# Exploring a minibinder for a Verrucomicrobiota protein

Our target is the Verruc_Plancto-restricted protein from unclassified Verrucomicrobiota, or possibly one domain of it.

Target sequence: MQKIGFAEALDSIIAADPRYQRDGYVFLRDALDFTTKQQKKVKGVSVRHVTGPELLEGVRQYAIKEFGPMVMTVFDSWGIHSCEDIGNIVFNLIGAGVFGKTEQDSIEDFKNVYDFQEAFVKPFAPERRATAKSRAQSPAPKPAGSSAK

Starting minibinder: MDYIILGDTDFSYEGKTYRAAMILDPKIKSPALRFILIDENGKEKKWKSRASFEDFMELVKKLQ

Folding the sequences together gives this model.
Amino acid sequence: MQKIGFAEALDSIIAADPRYQRDGYVFLRDALDFTTKQQKKVKGVSVRHVTGPELLEGVRQYAIKEFGPMVMTVFDSWGIHSCEDIGNIVFNLIGAGVFGKTEQDSIEDFKNVYDFQEAFVKPFAPERRATAKSRAQSPAPKPAGSSAK
Amino acid sequence: MDYIILGDTDFSYEGKTYRAAMILDPKIKSPALRFILIDENGKEKKWKSRASFEDFMELVKKLQ
Repeated sequence: MQKIGFAEALDSIIAADPRYQRDGYVFLRDALDFTTKQQKKVKGVSVRHVTGPELLEGVRQYAIKEFGPMVMTVFDSWGIHSCEDIGNIVFNLIGAGVFGKTEQDSIEDFKNVYDFQEAFVKPFAPERRATAKSRAQSPAPKPAGSSAK
Repeated sequence: MDYIILGDTDFSYEGKTYRAAMILDPKIKSPALRFILIDENGKEKKWKSRASFEDFMELVKKLQ
């Protein structure tokens, strides 16, 4: 497809908008592919554009599949803190011609869709204990090419 | 140097509590994220070169 074009597109995108890491853009490309495949299973639609909310649900599922309890650690390392950040990445990819667009695509579709704590932390919370447990640990450090904590 | 811990957490999966970490292995030409399992004594149990959480949990099931 666009193997050489993708790397060059990312170079240009990041030069103009340094908020997000390369791996975040790679992730979004893979998340769209996952979303498209999931929609084919559910409805059998072979040629269909994915809406913002549909992509966000696909991102939620795919991120958990890839990173499980570590999604927020990984996303923080990429500069992604909310669904709006995902929208910014999507529109950067659209602007570079990597993603196709429709006239219905709007950045507003990525605002206030779901909360990252509810999506990525709550499903993996340890079971409550009847008594206090001895787990007194600080939150996991945020990776992003940084050293271990 | 063995590896760099990027983050670790306790989590619940299918009714069990686990502690896992994501690591960066500097011995690989292209640094890649990996999951490792940590036992109740804080020791590493096992990990795979693939970083997918789903693949990691499949390995954990086989260690049953």

Every structure and outcome here is a computer prediction, with no experimental measurement behind it.

## 1. S12D and R19Y

We begin with the starting design as our parent, the design to beat. In the binder's first strand, S12 makes a backbone hydrogen bond with target F124; in the second, R19 grazes target Q137. We try S12D and R19Y.

Predicted binding is greatly improved, and this candidate becomes the parent. D12 keeps the backbone bond, rests against target P126 and hydrogen-bonds to the backbone of target E127, while Y19 has no lasting contact. As the binder shifts, its A20 and F35 gain target M70 and V74 respectively, its T9 and M22 leave M70, and its F53 leaves F124. Aspartate suits exposed backbone NH groups, so it probably contributes, though the changes aren't tested separately.

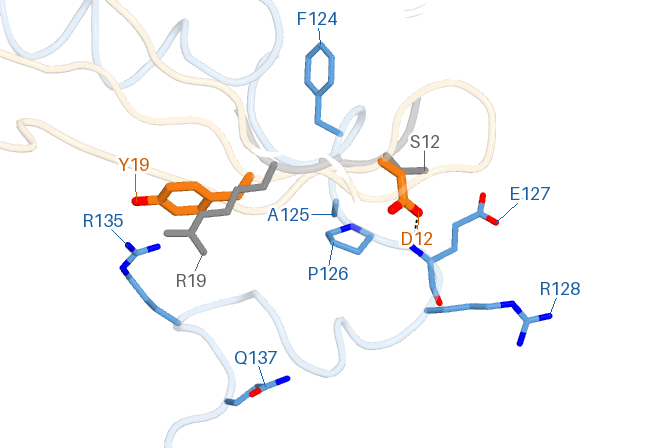
S12D and R19Y with target F124, P126, E127 and Q137, showing old side chains in gray, new ones in orange and target residues in blue. Only one of the repeated predictions is pictured each time, with dashes for its possible hydrogen bonds; the text counts only contacts that most of the models share.

## 2. L33K and D39S

Next come L33K and D39S. The binder's loop residue L33 lies against target V74, while D39, in strand three, sits clear of the interface.

The candidate ranks far lower, so we keep the parent. K33 only brushes target E66, S39 stays unengaged, and the binder moves, its F35 losing target M70 and V74. A charged side chain plausibly disrupts this hydrophobic patch.

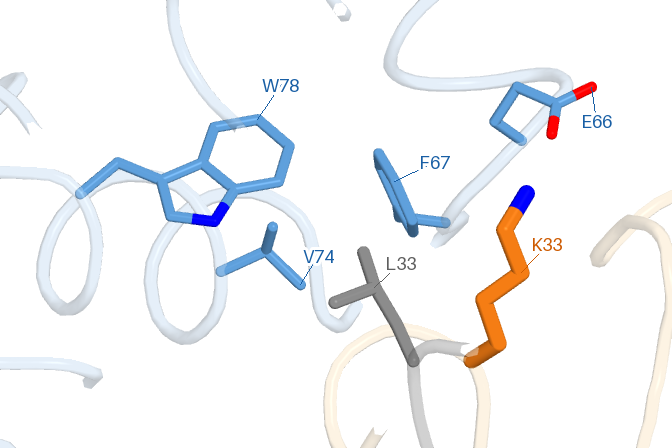
L33K with target E66, F67, V74 and W78.

## 3. D8Y and D12L

What about D8Y and D12L, both in the binder's first strand? D8 skims target M70 and T73, and D12 holds the target's F124, P126 and E127.

Predicted affinity falls sharply, and no reliable binding arrangement emerges. Leucine's side chain cannot accept a hydrogen bond from E127's backbone, which may be the trouble, although the bulky tyrosine could also interfere.

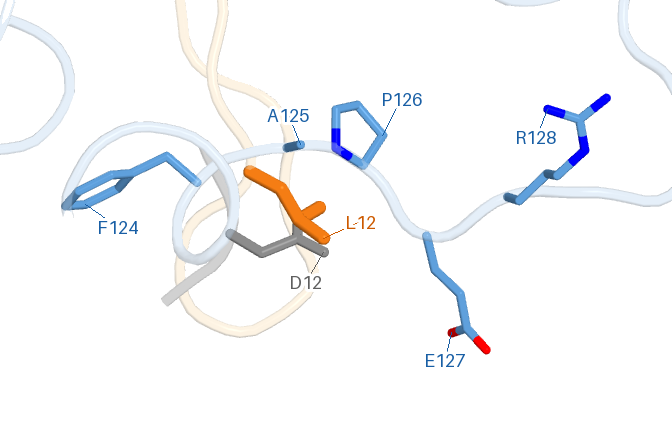
D12L with the target stretch from F124 to R128.

## 4. Y19W, I38K and F53D

Here we combine Y19W, I38K and F53D. Binder Y19 and I38 have no regular partners. F53, in the binder's helix, nestles against target F67, G68 and P69 and forms backbone hydrogen bonds with K65 and E66.

This is computed to be strongly unfavorable. None of the new residues engages the target, and the binder's S52 and E54 let go as well. In the altered pose, binder L33 and F56 reach target F67, and binder R50 pairs with target D30. Replacing a well-seated aromatic ring with a small, charged group is the likeliest cause.

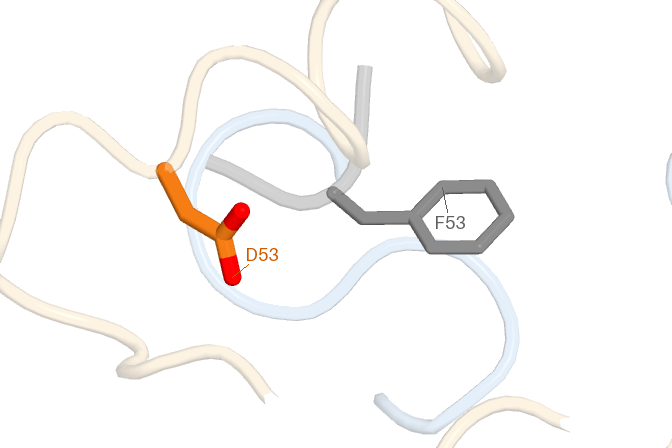
F53D, with the parent laid onto the candidate's pose and no target residues drawn.

## 5. G7A and P31D

Now consider G7A and P31D. The binder's G7, in strand one, lightly touches target M70 and T73, and its loop residue P31 grazes target D23.

Predicted binding is much reduced, with no dependable pose to inspect. Perhaps alanine crowds a tight spot, or aspartate repels target D23, but such faint original contacts can't settle it.

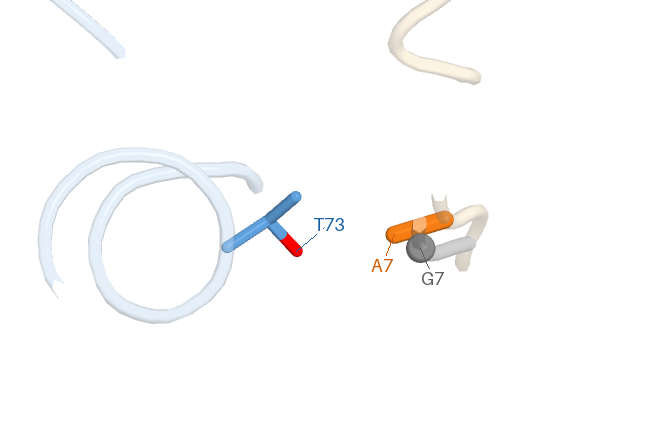
G7A with target T73.

## 6. I38W and E54D

This candidate carries I38W and E54D. Binder I38 is off the interface. E54, in the binder's helix, meets target K65 through a backbone hydrogen bond, packing and a salt bridge.

It ranks well below the parent, and its placement is uncertain. Aspartate keeps the charge but has less reach and suits helices less well. That might matter, as might fitting tryptophan into strand three.

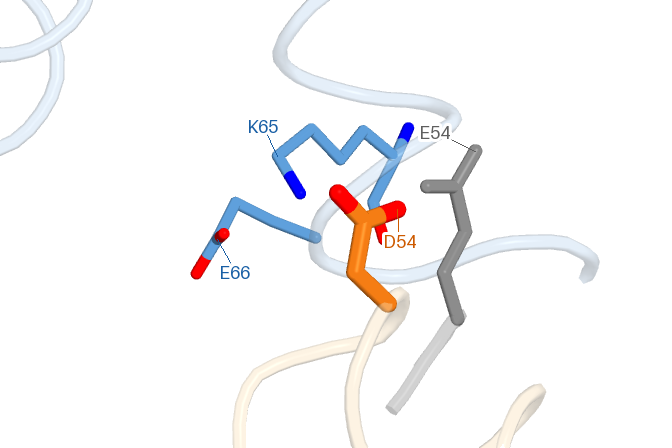
E54D, overlaid on the parent's pose, with target K65 and E66.

## 7. Y19E, A21R and E54Q

We turn to Y19E, A21R and E54Q. In the binder's second strand, Y19 has no target partner and A21 just reaches target M70. Binder E54 is paired with target K65.

We get a steep fall in predicted affinity and no trustworthy pose. Glutamine cannot make the salt bridge, but we have also put a long, charged arginine near hydrophobic M70, so the cause stays open.

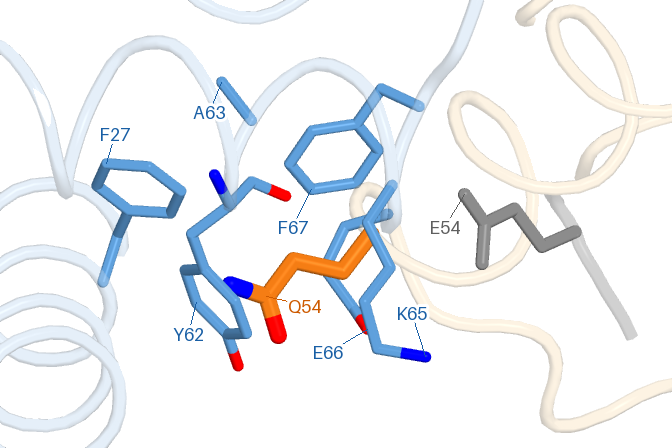
E54Q, overlaid on the parent's pose, with target Y62, K65, E66 and F67.

## 8. A20V and E54L

Take A20V together with E54L. The binder's A20 sits against target M70 from strand two, and its E54 again holds target K65.

The pair is computed to be highly unfavorable. V20 still meets M70, and L54 retains the backbone bond and packing with K65, minus the salt bridge. The binder slides, its F53 gaining target F124 and its F35 losing target V74. Valine's extra bulk may be displacing the sheet, though leucine could share the blame.

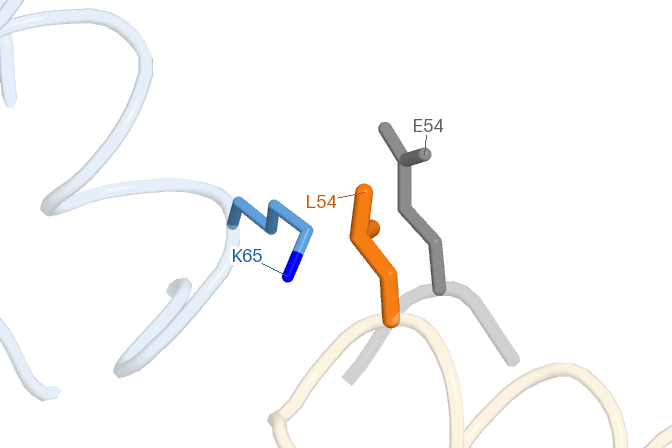
E54L with target K65, the parent laid onto the candidate's pose.

## 9. D10F and L33Q

Our next changes are D10F and L33Q. Binder D10, in strand one, brushes target F124 and P126, while binder L33 covers target V74.

Predicted binding is heavily reduced, and the binder has no well-defined position. Like lysine earlier, glutamine offers a polar tip to a nonpolar surface. That is a reasonable suspect, but so is the large ring at position 10.

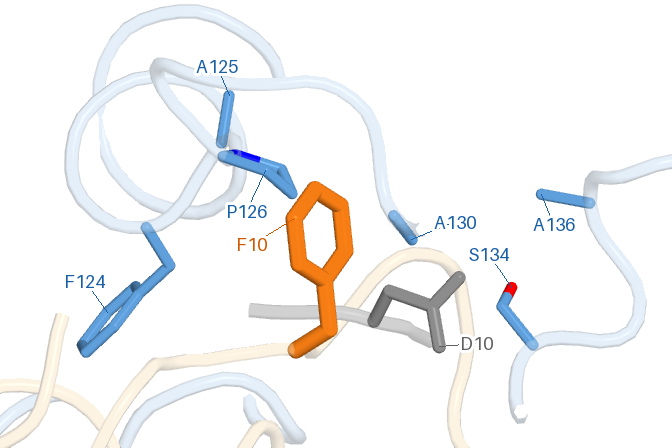
D10F, overlaid on the parent's pose, with target F124, P126 and S134.

## 10. L33V and S49L

Suppose we make L33V and S49L, both in binder loops. L33 contacts target V74, and S49 lies at the fringe of target E66 and F67.

The candidate ranks much lower, without a credible pose. Valine is hydrophobic but shorter, so position 33 may need leucine's shape as well as its nonpolar character. We can't separate that from the effect of S49L.

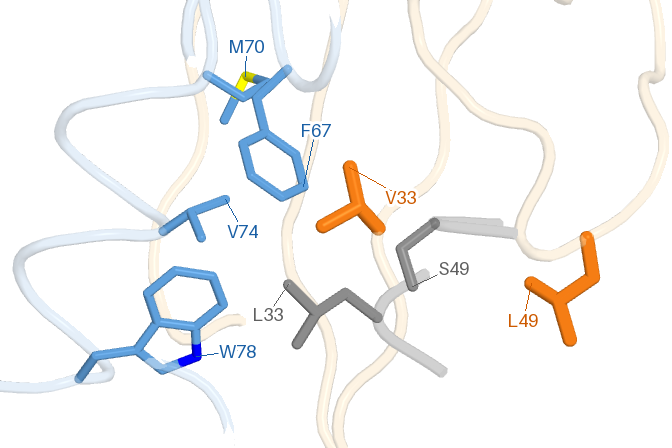
L33V and S49L, overlaid on the parent's pose, with target F67, M70, V74 and W78.

## 11. L6I, D8E and K45Y

Now we have L6I, D8E and K45Y. In the binder's first strand, L6 grazes target T73, and D8 grazes both M70 and T73. Binder K45, in strand four, has no lasting contact.

Predicted affinity rises, and all three changes pass into the new parent. I6 still skims T73, E8 skims only M70, and Y45 remains unengaged, so the contacts don't explain the gain. Isoleucine and tyrosine both favor strands and might steady the sheet.

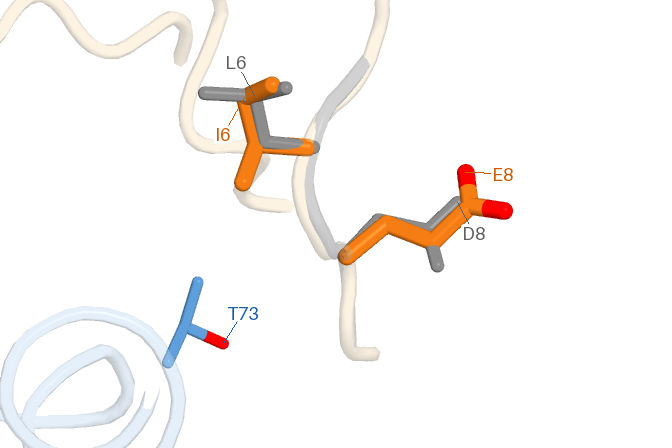
D8E and L6I with target T73, the parent laid onto the candidate's pose.

## 12. D12N and P31L

On this parent we try D12N and P31L. Binder D12 engages target F124, P126 and E127, while binder P31 is in slight contact with target D23.

The result is computed to be very unfavorable. The pose moves, L31 finds no partner, and N12 keeps only the backbone bond to F124. With serine, leucine and now asparagine all appearing in weaker-ranked designs, we can infer that aspartate's carboxylate suits this loop, though losing the rigid proline may also hurt.

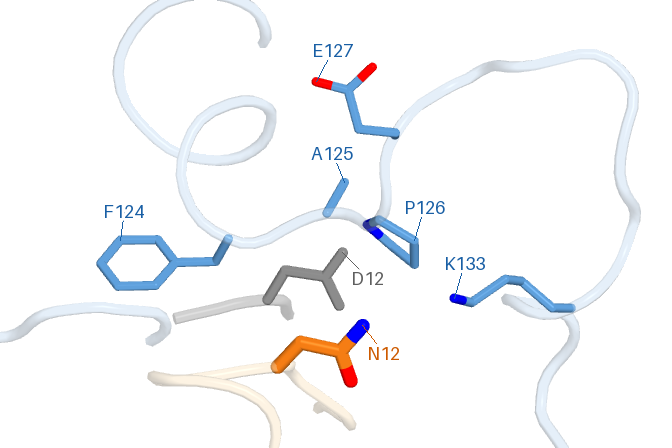
D12N with target F124, A125, P126 and E127.

## 13. D10G and E54D

Let's look at D10G with E54D. Binder D10 lightly meets target F124, P126 and S134, and binder E54 has its salt bridge to target K65.

Predicted binding drops a long way, leaving no reliable pose. Glycine could loosen the strand that carries D12. Aspartate at 54 has now appeared in two poorly ranked candidates, but each time with another change.

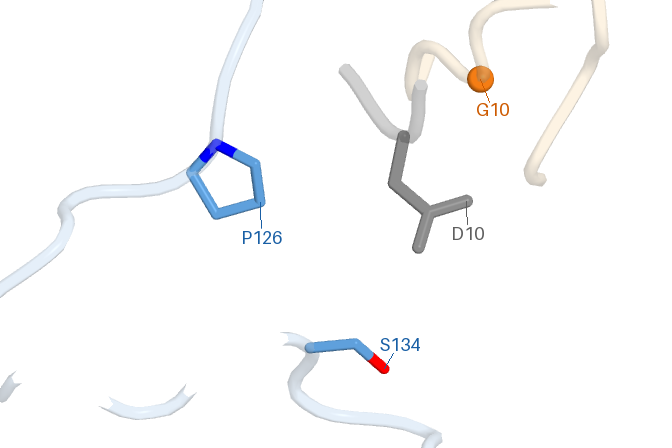
D10G with target P126 and S134.

## 14. K48N and E54T

Here the changes are K48N and E54T. Binder K48, in strand four, is away from the interface, and binder E54 is bound up with target K65 as before.

This candidate ranks higher and becomes the parent. T54 preserves the backbone bond and packing with K65, N48 makes no regular contact, and binder I5 gains target P141. So the salt bridge appears dispensable. Yet leucine kept the same K65 contacts in a far lower-ranked candidate, so they alone don't explain the gain, and either change could be responsible.

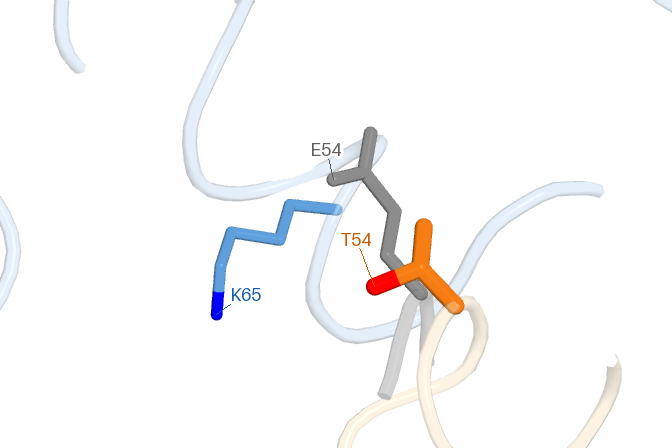
E54T with target K65.

## 15. F11Y and Y45K

What happens with F11Y and Y45K? The binder's F11, in strand one, rests on target P69 and F124. Its Y45, which returns to the original lysine, has no target partner.

Predicted affinity falls markedly. Y11 keeps its partners and K45 gains none, but the binder shifts, its I5 losing target P141 and its F35 losing V74. The added hydroxyl may fit poorly in this nonpolar spot, or Y45 may have been supporting the fold.

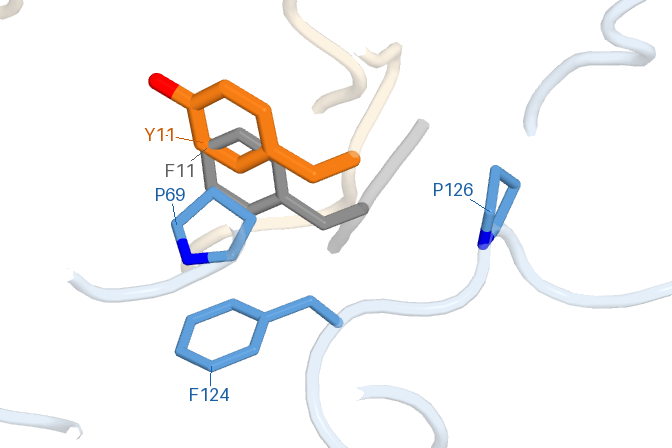
F11Y with target P69, F124 and P126.

## 16. D2Q and Y19I

We move to D2Q and Y19I. Near the binder's N-terminus, D2 brushes target K149, while binder Y19 has no persistent contact.

Predicted binding is reduced, though less severely than in the other setbacks. Neither new residue engages the target, and the pose shifts to bring binder D10 against target P126. A weak attraction to K149 may be lost, but the contacts offer no clear explanation.

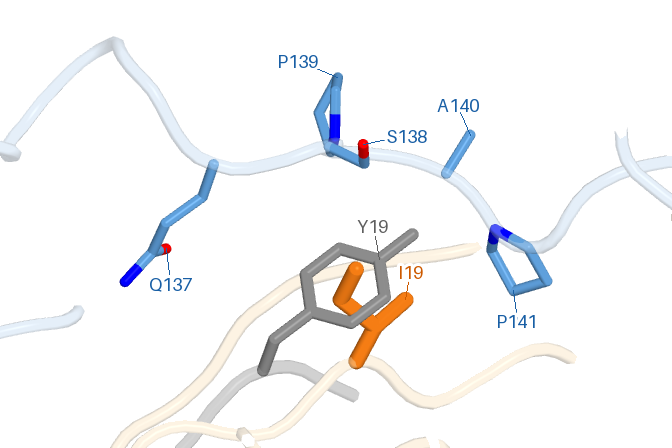
Y19I with the target stretch from Q137 to P141.

## 17. M1F, A21M and W47F

This candidate combines M1F, A21M and W47F. Binder M1 is unengaged, while A21 in strand two and W47 in strand four each graze target M70.

It ranks far below the parent. M21 still only grazes M70, and F1 and F47 make no lasting contact. The binder resettles: its M22 trades target T73 for M70, its A20 loses M70, and its I5 loses P141. Changing side-chain sizes around M70 probably disturbs the fit.

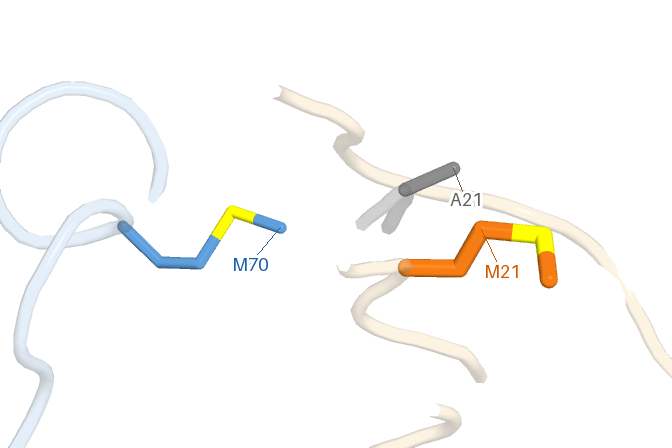
A21M with target M70.

## What the target asks of a binder

The best design is candidate 14, which carries L6I, D8E, S12D, R19Y, K45Y, K48N and E54T. It ranks far above the start, with a confidently predicted interface.

Final sequence: MDYIIIGETDFDYEGKTYYAAMILDPKIKSPALRFILIDENGKEYKWNSRASFTDFMELVKKLQ

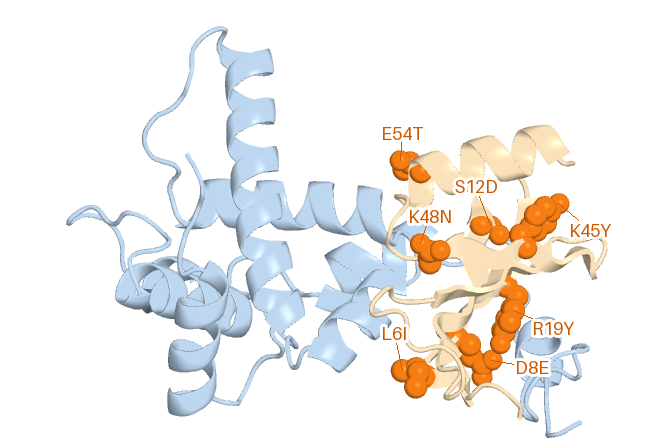
The final complex, with the target in pale blue, the binder in pale orange and side chains that differ from the start as orange spheres.

The predictions favor a closely fitted hydrophobic face. That means phenylalanine at binder position 11 against target P69 and F124, and at 53 against target F67, G68 and P69. The binder's small A20, along with M22, L33 and F35, covers the target's M70, T73 and V74. Binder T9, S52 and I5 add contacts with target P69, E66 and P141, respectively.

They also favor hydrogen bonds to the target's backbone. Aspartate at binder position 12 holds the F124 to E127 loop, while binder F53 and T54 anchor at target K65 and E66, with no salt bridge required at 54.

Since changes always came in groups, our cautions are inferences. The predictions argue against polar or shorter side chains at binder position 33, charge at 53, a hydroxyl at 11, replacing D12, and extra bulk at 20 or 21 beside the target's M70.